A nanobody against an MmcQ/YjbR family protein

The surface this nanobody covers is mostly helical, with charged side chains set among hydrophobic ones and a few loop residues alongside. It belongs to the target, an MmcQ/YjbR family DNA-binding protein from Microbacteriaceae. Nothing here is measured: the structures are computed, and each verdict on binding reflects how a structure predictor rates the interface.

Target sequence: MAVLDDVRALGAELERSYHAYVRGRLKFRVGQMVYVAFSLDEAVMGFAFPKEERAALVAGNPRKFQMPSESELRFNWVHADLAVLKPSEARELVVDAWRMVVPAKLARAYDLAHPTGPH

Starting nanobody: QVQLQESGGGLVQAGGSLRLSCTTSGLLSSIRELSWFRQAPGEEREFVGAIDLIGGDLDYADSVKGRFTISRDNAKNTFYLQMNSLKTEDTAVYYCAALPFLVGIRGESPFYWGQGTQVTVSS

Backbone model:
Amino acid sequence: MAVLDDVRALGAELERSYHAYVRGRLKFRVGQMVYVAFSLDEAVMGFAFPKEERAALVAGNPRKFQMPSESELRFNWVHADLAVLKPSEARELVVDAWRMVVPAKLARAYDLAHPTGPH
Amino acid sequence: QVQLQESGGGLVQAGGSLRLSCTTSGLLSSIRELSWFRQAPGEEREFVGAIDLIGGDLDYADSVKGRFTISRDNAKNTFYLQMNSLKTEDTAVYYCAALPFLVGIRGESPFYWGQGTQVTVSS
């Protein structure tokens, strides 16, 4: 809940990014691409993440990160427990997810402007 | 995770050509974009050009368009900058860089950087 509030503005401020609600669930989109989605109870943040690397992420910190549902396994997607994330970690995950759904030129421009990360 | 090493720099006369190489190693599947930057003494690091590893799209700074060409040899894990029609203002340390998909989760700099290679263009 507190972590969600910290990233809510970021999901609207990143270039081409906007909020969407689907059945009461907050999502961050670029065009038609959902790159962050929150569970209805706001306990879980799903986010775009390379599927080739997510098992290692989960194994390295299984309290913070969990594999997505069976139906989500084919997608570049992973879950995080919002109660365990620090606000700065959540911001970094959101920017990484946004980076995956925008053109490389736009991601590069963002990173040149933020050489030490998003906050 | 990714290591970059530049080579091919040196002294060349204006109007000449050089080819820089960047050998890449490590987890290349984690990389979104490979790029070249340069930095002259007393100046900020300047974007030169890039290749998006997803679609192969190329991007160049206006100051080098038509003179510089980026290419790759995937069999050698090598990324090139062909520099033609060199000018004295092209004198700089040239860096190859890799922009990963995952930057912020580790709290590190956004780019992986090579060590740099000096290019000096004499009149």
């Amino acid at each position: 809940m507190a972590v969600l509030d910290d990233v809510r503005a970021l999901g609207a401020e990143l270039e081409r990014s906007y909020h969407a609600y689907v059945r009461g669930r907050l999502k961050f989109r670029v065009g038609q691409m959902v790159y962050v989605a929150f569970s209805l109870d706001e306990a879980v943040m799903g986010f775009a993440f390379p599927k080739e690397e997510r098992a290692a992420l989960v194994a390295g910190n299984p309290r913070k990160f969990q594999m997505p549902s069976e139906s989500e396994l084919r997608f570049n997607w992973v879950h995080a427990d919002l109660a365990v994330l620090k606000p700065s970690e959540a911001r970094e995950l959101v920017v990484d997810a946004w980076r995956m759904v925008v053109p490389a030129k736009l991601a590069r421009a963002y990173d040149l402007a933020h050489p030490t990360g998003p906050h | 995770q990714v290591q970059l090493q530049e080579s091919g720099g040196g002294l060349v006369q204006a109007g000449g050509s050089l080819r820089l190489s960047c050998t890449t190693s490590g987890l290349l599947s984690s990389i979104r974009e490979l790029s070249w930057f340069r930095q002259a003494p007393g100046e900020e690091r300047e974007f030169v050009g890039a290749i998006d590893l997803i679609g192969g799209d190329l991007d160049y700074a206006d100051s080098v368009k038509g003179r510089f060409t980026i290419s790759r040899d995937n069999a050698k894990n090598t990324f090139y900058l062909q520099m033609n029609s060199l000018k004295t203002e092209d004198t700089a340390v040239y860096y190859c860089a890799a922009l990963p998909f995952l930057v912020g989760i580790r709290g590190e700099s956004p780019f992986y950087w090579g060590q740099g290679t000096q290019v000096t263009v004499s009149s």

Residues are numbered sequentially along each chain, without an antibody numbering scheme. In the starting model, the binder's CDR1, CDR2 and framework meet the target between R99 and L112, while CDR3 stretches from target F49 and D96 across to D111 and L112. Every swap is in the binder, and each mutant is compared with the baseline, the best design up to that point.

1. The swap I105H puts a polar ring in CDR3, where the isoleucine's backbone hydrogen-bonds to target D96. The mutant scores below the baseline. Its pose is too uncertain to show new contacts. Histidine can make the same backbone bond, so the problem probably lies in the side chain's shape or polarity.

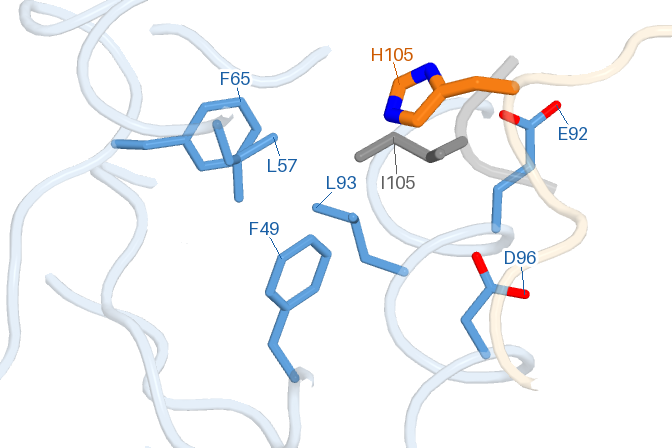
I105H near target F49, L57, L93 and D96, with the old side chain gray, the new one orange and target residues blue. Only one of the repeated predictions is pictured each time, with dashes for its possible hydrogen bonds; the text follows the consensus of the predictions, so the two can differ.

2. This mutant combines L27I and E33Q in CDR1. L27 only grazes target E53, while E33 rests against target A104 and R108 and forms a salt bridge with the latter. Predicted affinity decreases, and no reliable pose emerges. Glutamine keeps glutamate's length but lacks its charge, making the salt bridge a likely casualty, although L27I could also contribute.

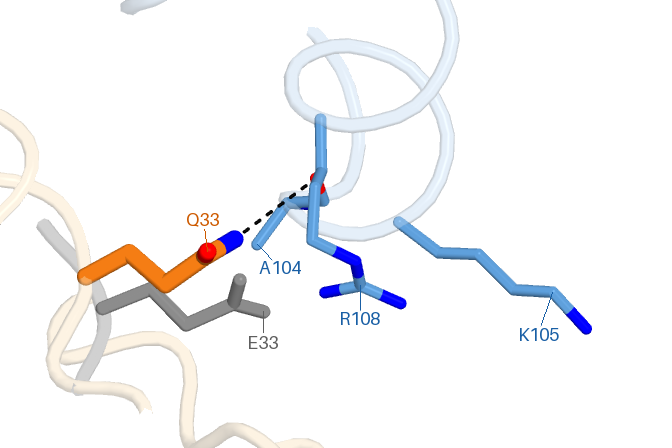
E33Q with target A104, K105 and R108.

3. In CDR2, I54R replaces an isoleucine that has no consistent contact with the target. The swap is predicted to be helpful and enters the baseline. R54 hydrogen-bonds to the backbone of target M100. Backbone carbonyls near the end of a helix often lack partners, and a long hydrogen-bond donor plausibly reaches one where isoleucine has nothing to offer.

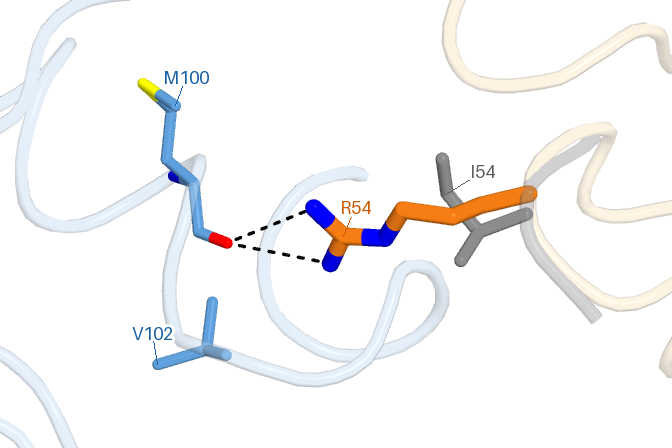
I54R with target M100 and V102.

4. F111R changes a CDR3 phenylalanine that lies against target R108, D111 and L112. This mutant scores far below the baseline and cannot be placed with confidence. Although arginine might pair with target D111, it also brings positive charge close to R108 and removes a hydrophobic partner for L112. Those costs may dominate.

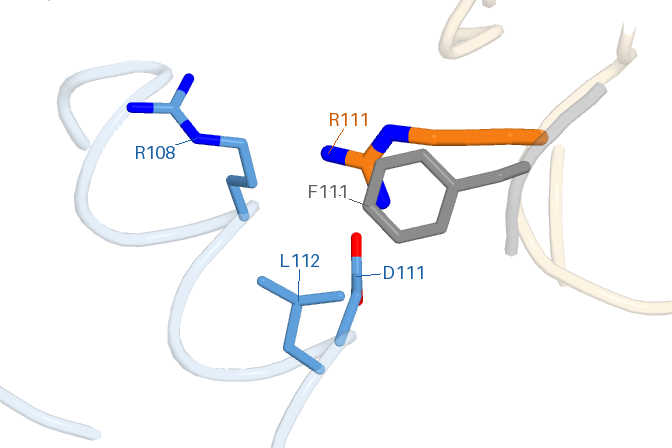
F111R with target R108, D111 and L112.

5. S30R in CDR1 comes together with F101L in CDR3. S30 makes no lasting contact, and F101 brushes target D96 and R99. Predicted affinity increases, so both swaps are carried forward. R30 still finds no regular partner, and L101 only skims target P50 and R99. The gains appear elsewhere: binder I105 settles against target F49 and L93, and binder R106 forms a salt bridge with target E53. CDR3 may be seating better, but neither swap can be credited alone.

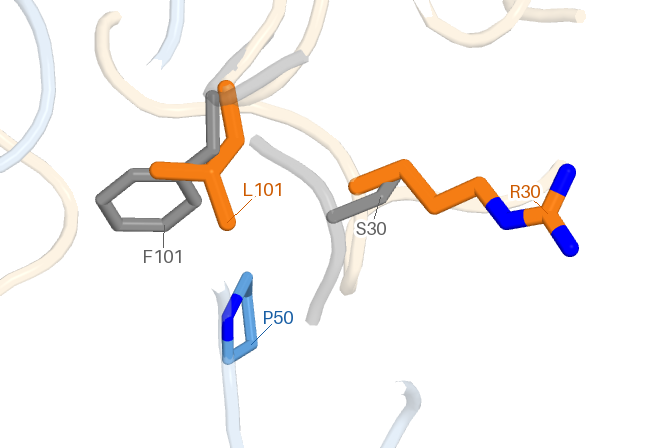
F101L and S30R, with target P50.

6. F111Y adds a hydroxyl to the ring that meets target R108, D111 and L112. The swap is predicted to be very harmful. Y111 only grazes these residues, binder L99 loses its packing against target R108 and D111, and binder I105 leaves target L57. Binder D59 gains a salt bridge to target K105, evidently too little to compensate. Together with F111R, this suggests that the site suits a nonpolar side chain with no extra length.

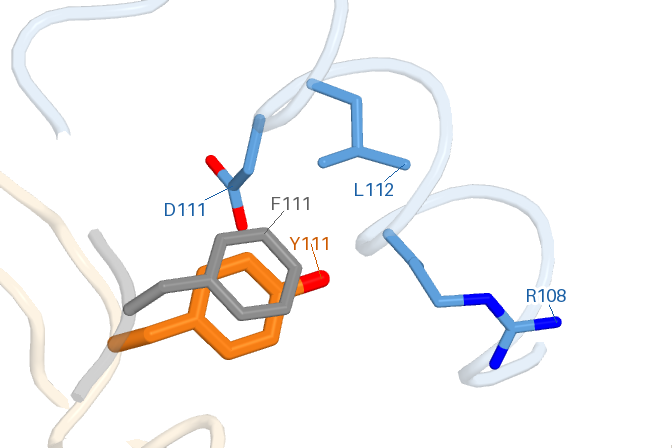
F111Y with target R108, D111 and L112.

7. E33Q is paired here with L101F, which restores the original phenylalanine. E33 holds target R108 through packing and a salt bridge, and L101 lightly touches target P50 and R99. Predicted affinity decreases sharply, and the model settles on no dependable pose. Both mutants containing Q33 fare poorly, which points toward the missing charge, but this one also reverses part of an earlier gain.

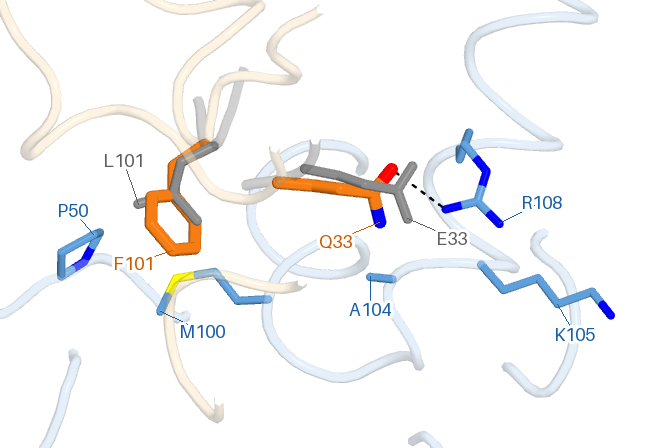
E33Q and L101F with target P50, M100, A104, K105 and R108.

8. R32L removes a CDR1 arginine that hydrogen-bonds to the backbone of target R99 and V102 and leans on A104. The mutant scores above the baseline and replaces it. L32 lies against target R99, while binder R54 picks up a hydrogen bond to the R99 backbone and binder D52 gains one to the A104 backbone. Binder R30 now meets target E53, though binder R106 loses its salt bridge there and binder F111 loses target R108. The smaller leucine may let CDR2 take over the backbone bonding, so a residue with good contacts can still be worth replacing.

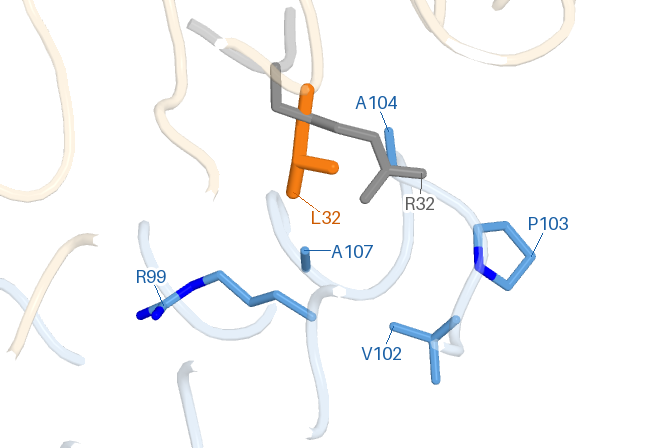
R32L with target R99, V102, P103, A104 and A107.

9. E33Y puts an aromatic ring in place of the glutamate that contacts target A104 and pairs with R108. The mutant scores far below the baseline, with no trustworthy pose. Here position 33 changes alone, so the loss belongs to it. As with glutamine, the charge facing target R108 is gone, and the ring's bulk may add to the damage.

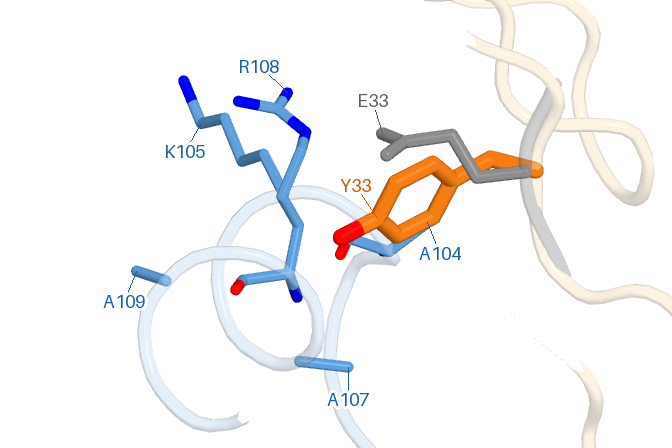
E33Y laid onto the earlier design's pose, with target A104, K105, A107, R108 and A109.

10. The next mutant joins E33Y to A50Y in CDR2. E33 is the salt-bridge partner of target R108, which A50 just reaches. The pair is predicted to be strongly harmful, and the placement is again uncertain. The second tyrosine provides no rescue, but since E33Y is already so damaging, we learn little about position 50.

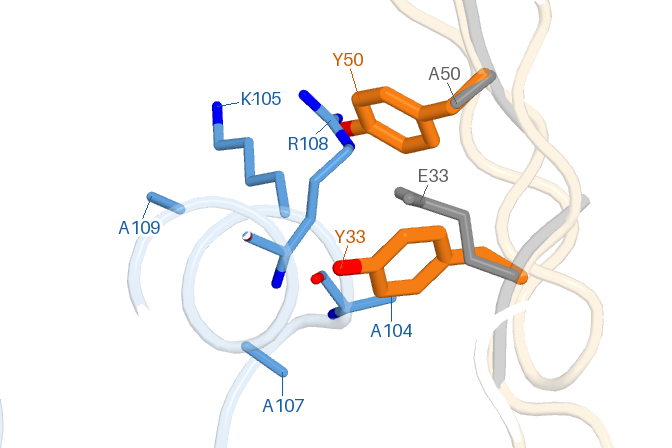
E33Y and A50Y laid onto the earlier design's pose, with target A104, K105, A107, R108 and A109.

11. S109L enlarges a CDR3 serine that has only a glancing contact with target T116. The swap is predicted to be harmless but no real help, and the baseline keeps serine. L109 touches T116 just as lightly. Elsewhere, binder L32 shifts from target R99 to A104, binder R30 gives up target E53 as binder R106 regains it, and binder F111 returns to target R108. Position 109 seems too peripheral for added hydrophobic surface to matter.

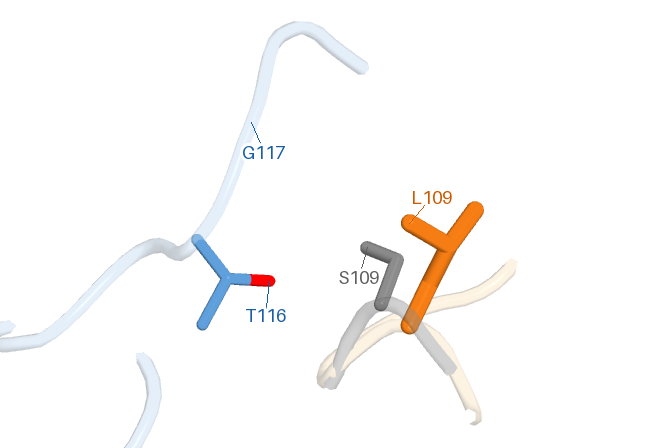
S109L with target T116 and G117.

12. D52L in CDR2 accompanies P110Y in CDR3. D52 sits against target A104 and hydrogen-bonds to its backbone, and P110 nestles against target D111, P115 and T116. Predicted affinity decreases steeply, leaving no credible pose to inspect. Leucine cannot supply a side-chain hydrogen bond, and tyrosine replaces a compact, loop-stiffening residue with a bulky one. Either change could be responsible.

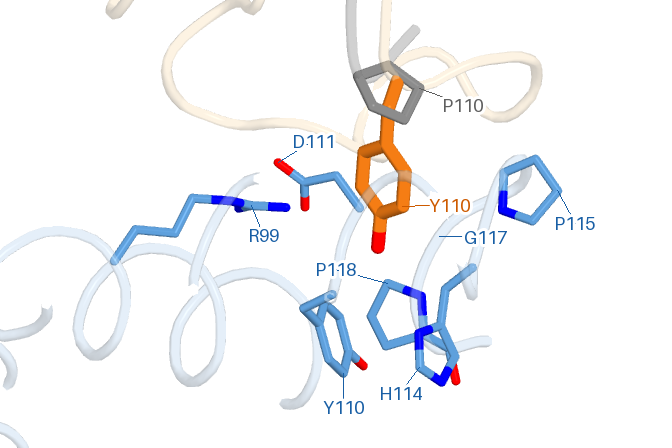
P110Y with target R99, D111, H114, P115 and G117.

13. E33D shortens the acid that contacts target A104 and R108, while L102G strips a CDR3 side chain from target F49, P50 and D96. The result scores far below the baseline. D33 keeps the salt bridge and the A104 contact but no longer packs against R108, which binder F111 now meets. G102 offers just a backbone hydrogen bond to target D96. Binder R54 and V103 lose their contacts with target R99, and binder G104 loses its bond to D96. Both a shorter acid and a floppier, less hydrophobic loop are plausible causes.

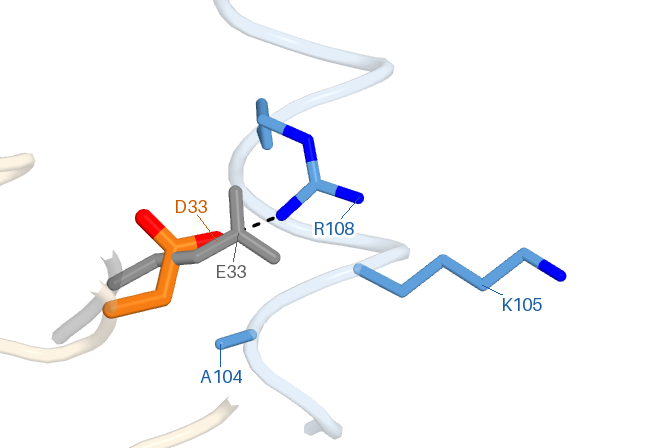
E33D with target A104, K105 and R108.

14. P100R replaces a CDR3 proline that brushes target R99. Predicted affinity increases, and this mutant becomes the baseline. R100 itself only skims target D96 and R99, but its neighbors rearrange. Binder L101 packs against target D96, the backbone of binder L102 bonds to D96, and binder V103 moves onto target F49 as L102 leaves F49 and P50. Binder R30 also loses target E53. Removing proline may free the loop to fit better, and a positive charge near D96 could help.

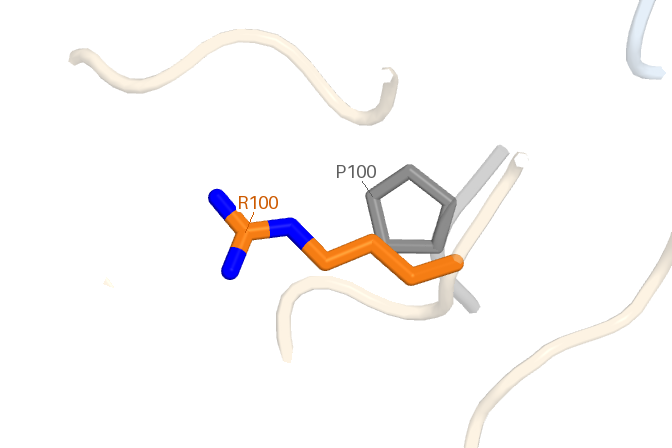
P100R, with no target residue close enough to be drawn.

15. E33D is combined with R100L. E33 lies along target A104 and R108 and forms the salt bridge, while R100 is in light contact with target D96 and R99. The combination is predicted to be very harmful and is not kept. D33 again retains the bridge but loses its packing against R108, which binder F111 again picks up, and L100 merely grazes target R99. The repeated pattern suggests that glutamate's length matters as well as its charge, though E33D is never tested alone and losing R100 may also cost something.

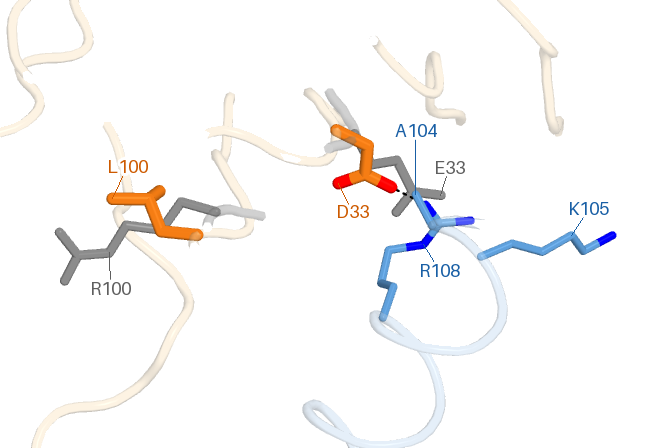
E33D and R100L with target A104, K105 and R108.

The best design overall is mutant 14, carrying S30R, R32L, I54R, P100R and F101L. It scores far above the starting nanobody, and its interface is predicted with confidence.

Final nanobody: QVQLQESGGGLVQAGGSLRLSCTTSGLLSRILELSWFRQAPGEEREFVGAIDLRGGDLDYADSVKGRFTISRDNAKNTFYLQMNSLKTEDTAVYYCAALRLLVGIRGESPFYWGQGTQVTVSS

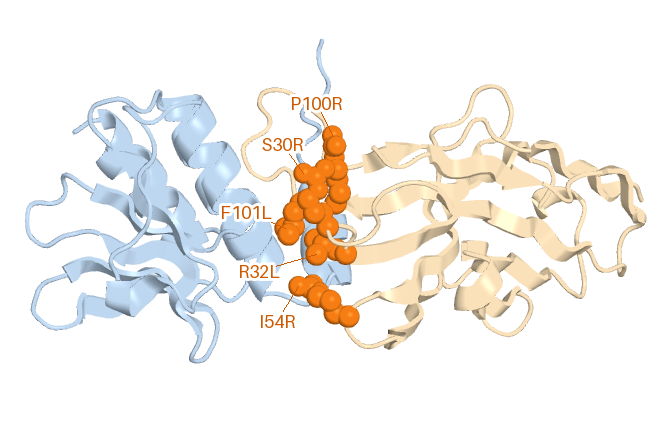
The final complex, with the target pale blue, the binder pale orange and side chains that differ from the start shown as orange spheres.

What does this target want from a binder? Around target R108, the predictions favor glutamate at binder position 33, supported by the acid of binder D59 and by packing from binder F47 and L99. Target D111 and L112 suit phenylalanine at binder 111, with framework F37 also covering L112. Along the target backbone from R99 to A104, the favored arrangement is hydrogen bonding from binder R54 and D52, with leucine at binder 32 against the target's R99.

In CDR3, the predictions favor arginine over proline at 100, in a loop that presents its backbone to target D96. Hydrophobic binder L101 covers target D96, R99 and M100, binder V103 covers target F49 and P50, and binder R106 pairs with target E92. The binder swaps to avoid on this evidence are tyrosine at 33, arginine or tyrosine at 111, and histidine at 105. Glutamine or aspartate at 33, leucine at 52 or 100, glycine at 102 and tyrosine at 110 are also suspect, although each is seen only alongside another swap.